The target is a DUF3168 domain-containing protein from Paracoccaceae, or possibly one domain of it: MSQFKKDISKKLADAVPGVRVVPSFNNGHYPAVVFSFRNGQREAFYKDSYGIAETELTVSIFADSYSKQTELAEYIKTDFHAFNGTIGQTRILRSEVTNSFETTLDGGKIYQEIITIRILM

The starting binder is a nanobody, numbered sequentially along its chain: EVQLVESGGGLVEAGGSLRLSCVASGLTLSKYRMAWFRQVPGQEREFVSHIGRSGYWTYYADSVKGRFTISRDNAKNAMYLQMNELKPDDTAVYYCAAEEFYGGSVTGPEEYAFWGQGTQVTVSS

Structure prediction before any mutation:
């Protein structure tokens, strides 16, 4: 996993300590936070005239109650929205929550929130 | 004036229990995430436990997990720490702390804006 992805994983883990934070896949342990980046899209490497790169982070929160799901989502949204700073070796110029939506899994037994975060570097 | 006031500390034998309370004035605690920290003289404040605004998410330091339970009663503007199976190593001044804004680590003392005066917990062997 790239240093950028490791640094983002750490930022997520620090926002919700004690919660399982994993890339791409959760093996049924709840609550859990699963993160992924847009699949190597060319947009993740575009730079504007000032050399700013852009990528999209997707964060999925899984919990066995709606209240757990929404509280964990608030921690993550607040930590990432309008953020600028350095995480490990990664300098973030700005990150913003651009979208989120809620759904359920496993016949309504598992609550999920999916958060989209745009990161400028 | 904003105040957080801890109570319920005291002297207890190892294996015993205590319940700490933190009552706020000048703050509506339902708007705040809360934590307990503890400090032994000459050491940095140590994270004990965290609770979210609604009380549904909690987190514990490994040293207290399974023995301590954090809770809150927003109607009484209060937070609690039930401490069971107390050990001499739990001896410390216990502080409650509050922060309105989410972000950063929940375990760092610098992440909390408001602090109580502390209550002494002493566990004898």
């Amino acid at each position: 996993m790239s240093q950028f992805k490791k640094d983002i994983s750490k930022k997520l883990a620090d926002a919700v300590p004690g919660v399982r934070v994993v890339p791409s896949f959760n093996n049924g342990h709840y609550p859990a936070v699963v993160f992924s980046f847009r699949n190597g899209q060319r947009e993740a490497f575009y730079k504007d005239s000032y050399g700013i790169a852009e990528t999209e982070l997707t964060v999925s929160i899984f919990a066995d109650s709606y209240s757990k799901q929404t509280e964990l989502a608030e921690y993550i949204k607040t930590d990432f929205h309008a953020f600028n700073g350095t995480i490990g070796q990664t300098r973030i110029l700005r990150s913003e929550v651009t979208n989120s939506f809620e759904t359920t899994l496993d016949g309504g037994k598992i609550y999920q929130e999916i958060i989209t975060i745009r990161i400028l570097m | 004036e904003v105040q957080l006031v801890e109570s319920g500390g005291g002297l207890v034998e190892a294996g015993g229990s205590l319940r700490l309370s933190c009552v706020a004035s000048g703050l509506t605690l339902s708007k705040y995430r809360m934590a307990w920290f503890r400090q032994v003289p000459g050491q940095e404040r140590e994270f004990v436990s965290h609770i979210g605004r609604s009380g549904y998410w909690t987190y514990y330091a490994d040293s207290v997990k399974g023995r301590f339970t954090i809770s809150r009663d927003n109607a009484k503007n209060a937070m609690y720490l039930q401490m069971n199976e107390l050990k001499p190593d739990d001896t410390a001044v216990y502080y409650c702390a509050a922060e309105e804004f989410y972000g950063g680590s929940v375990t760092g003392p610098e992440e909390y804006a408001f602090w109580g005066q502390g209550t002494q917990v002493t566990v004898s062997s």

The site combines the target's helical face from K68 to D79 with the stretch from D14 to V19, offering hydrophobic side chains (V16, P17, V19, L72, Y75) bordered by acidic ones (D14, E71, E74, D79). All structures and binding outcomes here are computed, not measured.

The first mutant carries Y to N at position 56 in CDR2 and T to L at position 107 in CDR3, and its predicted recognition of the target is poorer. Binder Y56 rests against target S67, whereas T107 has no regular partner. Losing the ring may matter, but the mutant yields no reliable complex and the two substitutions cannot be separated.

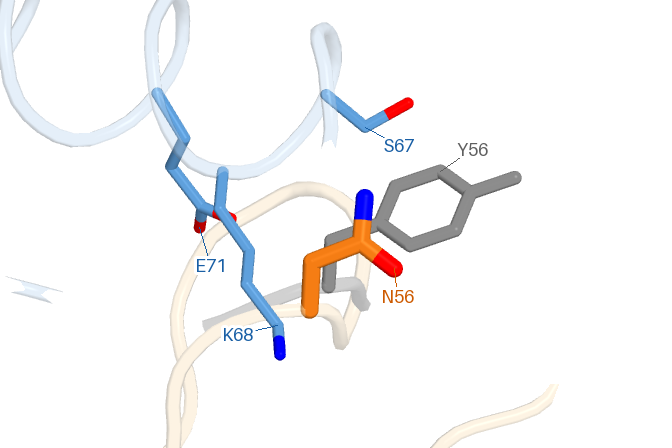
Y to N at position 56 near target S67, K68 and E71, with the old side chain gray, the new one orange and target residues blue. Dashes in these pictures mark polar contacts in a single prediction; the discussion ignores those that don't recur across predictions.

Under Y to N at position 59 in CDR2, the computed affinity moves downward. The tyrosine lies against target P17 and G18, and without it the binder has no dependable placement. Aromatic rings stack well on proline, which a small amide probably cannot imitate.

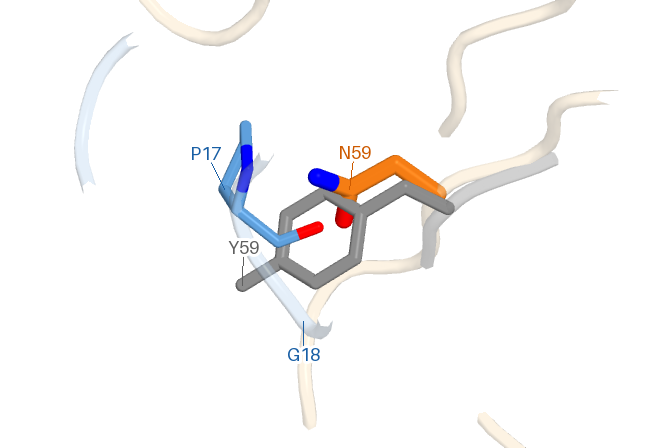
Y to N at position 59, overlaid on the earlier pose beside target P17 and G18.

Should W to F at position 57 in CDR2 and Y to R at position 102 in CDR3 be adopted, the target is expected to be held more tightly. The phenylalanine keeps the tryptophan's contacts with target V16, P17, L72 and Y75 and its backbone hydrogen bond to E71, while trading V19 for packing against E71. Binder S54 gains a backbone bond to E71. R102 only grazes target T78, where the tyrosine met E74, Y75 and T78, but its charge may suit the acidic surroundings. Either substitution could be responsible, and both are carried forward.

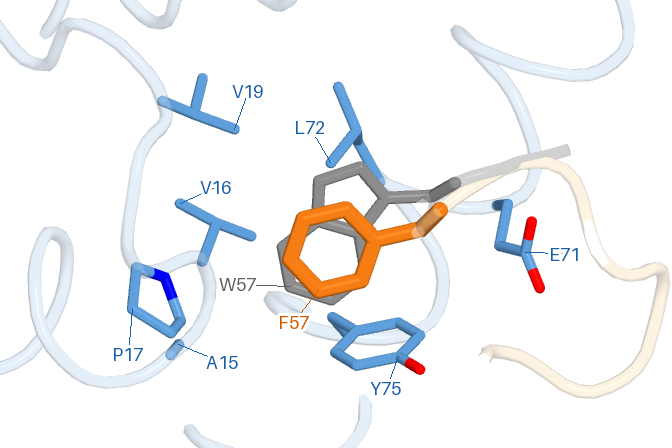
W to F at position 57 among target V16, P17, V19, E71, L72 and Y75.

The mutant with L to F at position 29 in CDR1 and F to S at position 57 should bind far less avidly than the best design so far. No credible complex emerges. Since L29 has no lasting target contact, the likelier cause is serine's failure to cover the hydrophobic patch beneath F57.

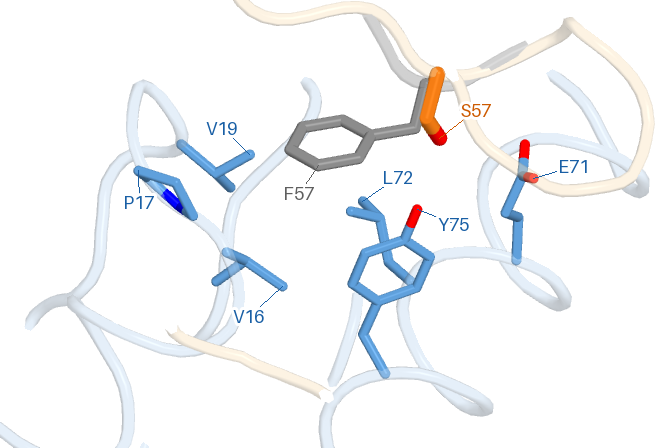
F to S at position 57, overlaid on the earlier pose near target V16, P17, L72 and Y75.

If the binder takes on R to H at position 33 in CDR1, its engagement will likely be severely impaired. The arginine lies against target Y75, near E74, and the mutant cannot be placed with confidence. Histidine, shorter and mostly neutral, presumably lacks the necessary reach or charge.

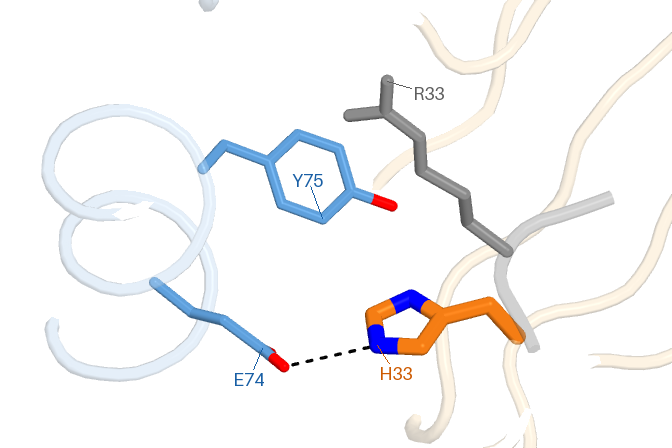
R to H at position 33 beside target E74 and Y75.

Following F to T at position 57, the complex is predicted to be much less stable. No trustworthy pose remains, and here the substitution stands alone. A small polar side chain apparently cannot replace the ring against target V16, P17, L72 and Y75.

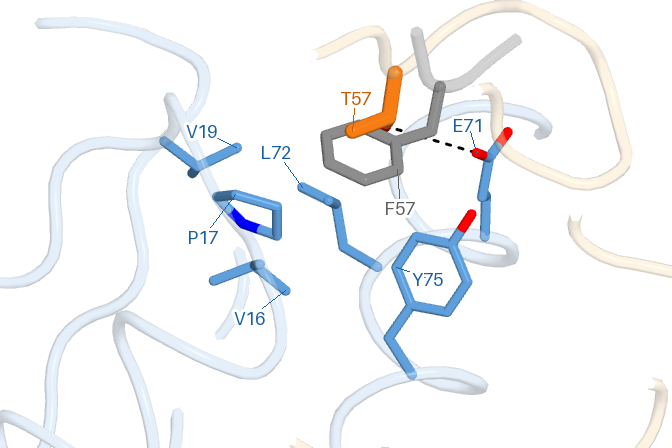
F to T at position 57 facing target V16, P17, L72 and Y75.

In the mutant with F to W at position 57 and G to D at position 104 in CDR3, modelled recognition is far poorer. Its position on the target is uncertain. The starting design accommodates tryptophan, so suspicion falls on the aspartate: the backbone of G104 hydrogen-bonds to target D79, which would tend to repel another carboxylate.

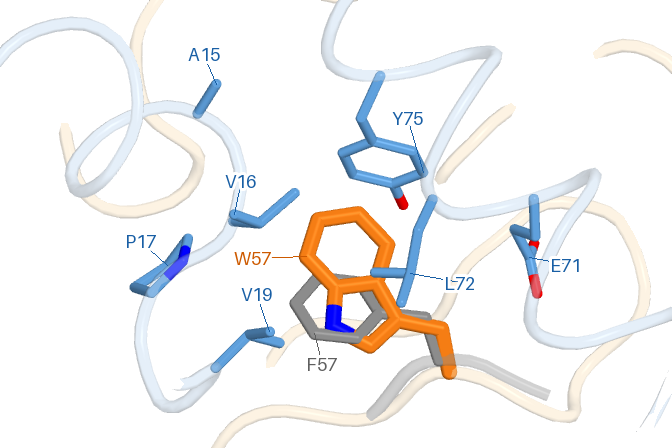
F to W at position 57, overlaid on the earlier pose near target V16, P17, L72 and Y75.

Under R to K at position 53 and Y to H at position 56, both in CDR2, the predicted affinity hardly moves. Lysine retains the salt bridge to target E74 and the backbone bond to E71, and histidine, like tyrosine, lies against S67 and K68 with a backbone bond to E71. Keeping a positive charge and a ring seems sufficient, but neither substitution is retained.

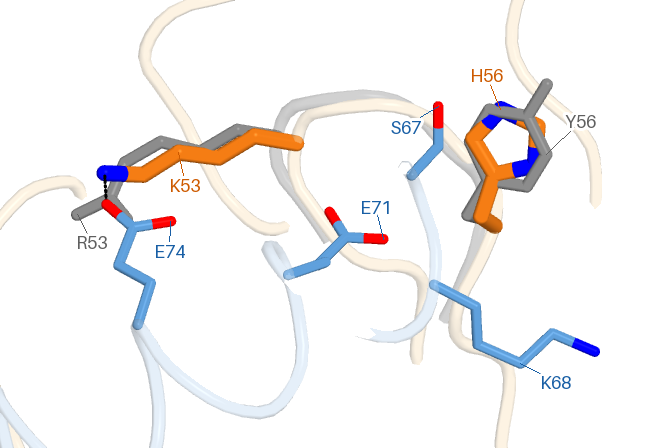
R to K at position 53 and Y to H at position 56 with target S67, K68, E71 and E74.

Should I to L at position 51 in CDR2 be adopted, the target is expected to be held much more weakly. The isoleucine only brushes target Y75, so contacts do not explain why the mutant lacks a convincing pose. The altered branching may disturb the packing that supports CDR2.

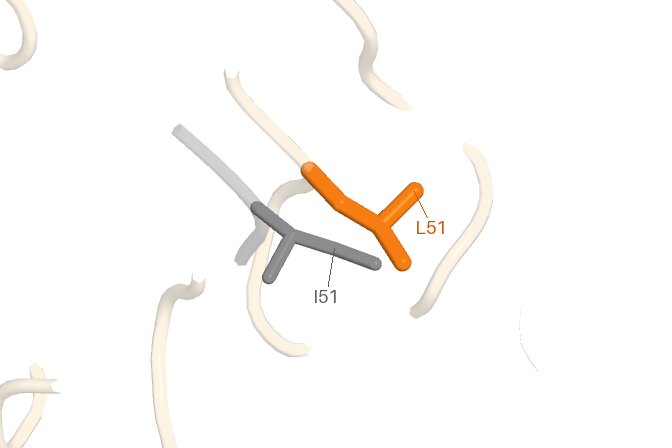
I to L at position 51, with no target residue close enough to be drawn.

The mutant with H to M at position 50 in CDR2 and F to R at position 57 should bind far less avidly than the best design so far. It gives no reliable complex. Methionine cannot reproduce the histidine's hydrogen bond to target Y75, and arginine brings a charge to the hydrophobic patch, so either could be to blame.

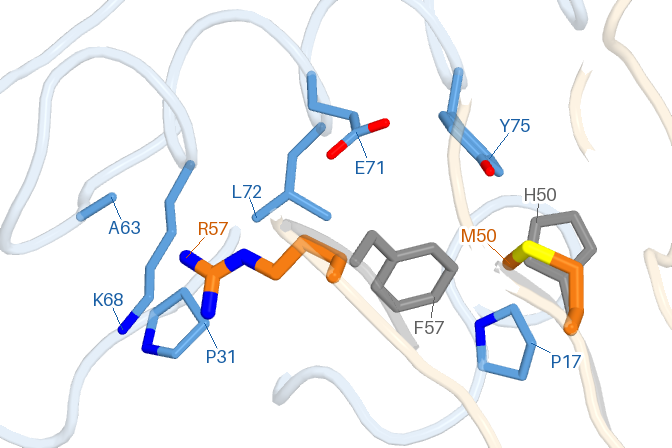
H to M at position 50 and F to R at position 57, overlaid on the earlier pose near target P17, E71, L72 and Y75.

If the binder takes on E to K at position 99 and P to D at position 109, both in CDR3, its engagement will likely be enhanced. Neither position contacts the target consistently, before or after, so the cause is unclear. The loop's shape may change, or K99 may suit the acidic site from a distance. Both substitutions are carried forward.

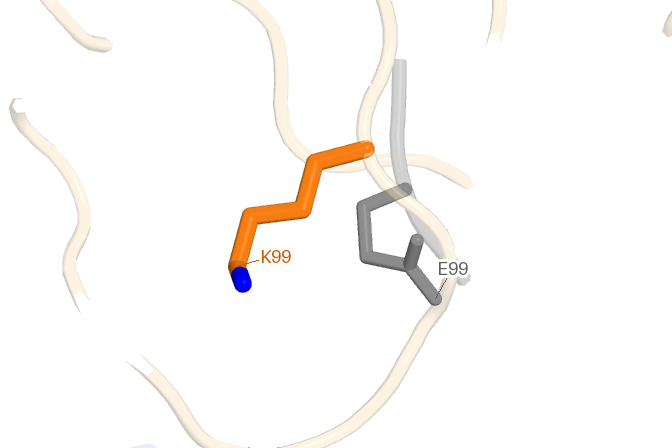
E to K at position 99, with no target residue close enough to be drawn.

Following R to A at position 33 and G to A at position 104, the modelled complex is much less stable. In the best design so far, R33 forms a salt bridge with target E74, hydrogen-bonds to T78 and lies against Y75, all beyond alanine's reach. A methyl group at 104 might also disturb the backbone bond to D79. The mutant has no dependable pose to distinguish these explanations.

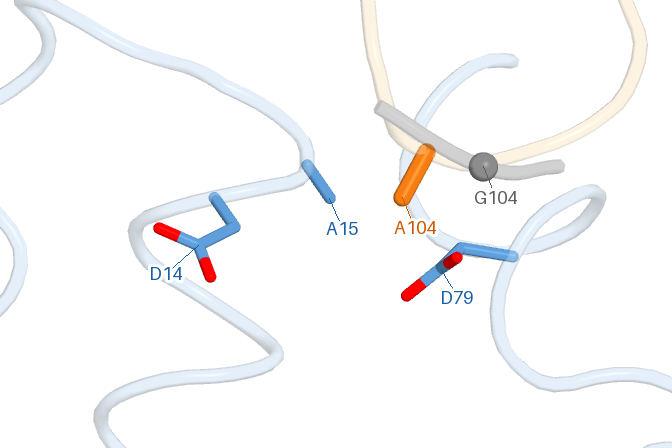
G to A at position 104 near target D14, A15 and D79.

In the mutant with R to Q at position 33 and F to I at position 57, predicted recognition is far poorer. Again the binder is not confidently placed. Glutamine cannot form the salt bridge to target E74, and isoleucine, though hydrophobic, lacks a flat ring to set against P17 and Y75. Either loss may suffice.

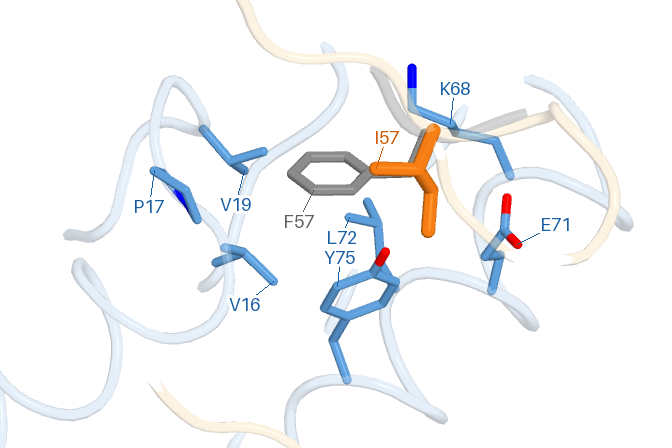
F to I at position 57, overlaid on the earlier pose near target V16, P17, L72 and Y75.

Under F to L at position 101 in CDR3, the computed affinity moves upward. Leucine keeps the contacts with target E74 and T78 and adds Y75. Binder R102 now hydrogen-bonds to the backbone of T78 and H81, and binder S105 meets D14, although G104 loses its bond to D79. The smaller side chain seems to let the loop settle differently against the helix, and it is carried forward.

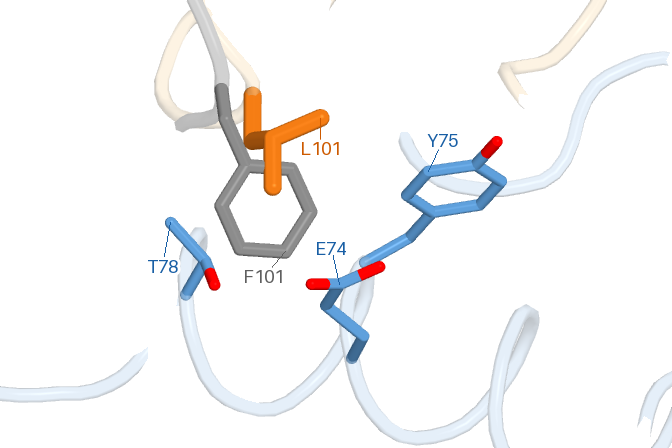
F to L at position 101 beside target E74, Y75 and T78, with the old binder overlaid on the new pose.

Should G to K at position 103 and V to W at position 106, both in CDR3, be adopted, the target is expected to be held much more weakly. Lysine, like glycine, only skims target D79. Tryptophan keeps valine's contact with P17, adds packing against D14 and hydrogen-bonds to its backbone. Binder H50 also reaches P17, but Y59 loses G18 and S105 loses D14. The added bulk may displace these neighbors, or the loop may need glycine's flexibility.

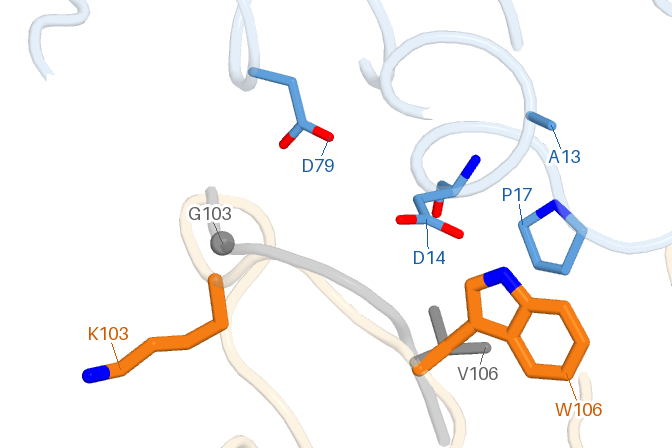
G to K at position 103 and V to W at position 106 near target A13, D14, P17 and D79.

The best design overall carries F57, K99, L101, R102 and D109 and is predicted to bind far better than the start, with moderate confidence in its interface: EVQLVESGGGLVEAGGSLRLSCVASGLTLSKYRMAWFRQVPGQEREFVSHIGRSGYFTYYADSVKGRFTISRDNAKNAMYLQMNELKPDDTAVYYCAAKELRGGSVTGDEEYAFWGQGTQVTVSS

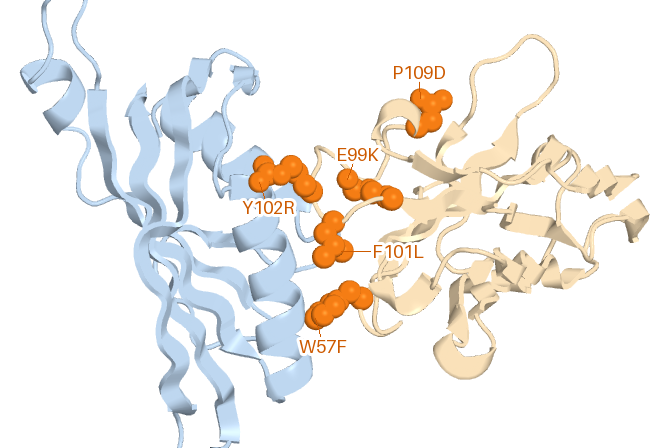
The final complex, with the target pale blue, the binder pale orange and side chains that differ from the start as orange spheres.

Against this target, the predictions favor an aromatic ring at binder position 57, with phenylalanine finally lying among target V19, P31, K68, E71 and L72, and tyrosine at 59 over P17 and G18. They favor arginine at 33 against Y75, although its polar partners vary between models, a positive residue at 53 for E74, and hydrogen bonds from binder residues 53 and 54 to E71. Position 56 appears to accept either tyrosine or histidine. In CDR3 they favor leucine at 101 against E74, Y75 and T78, with R102 bonding to the target backbone, and the pair K99 and D109 for reasons unresolved. They disfavor small polar residues at 57 and 59, histidine at 33 and leucine at 51. On evidence from paired substitutions only, they also disfavor replacing H50 or G104, or adding bulk at 103 and 106.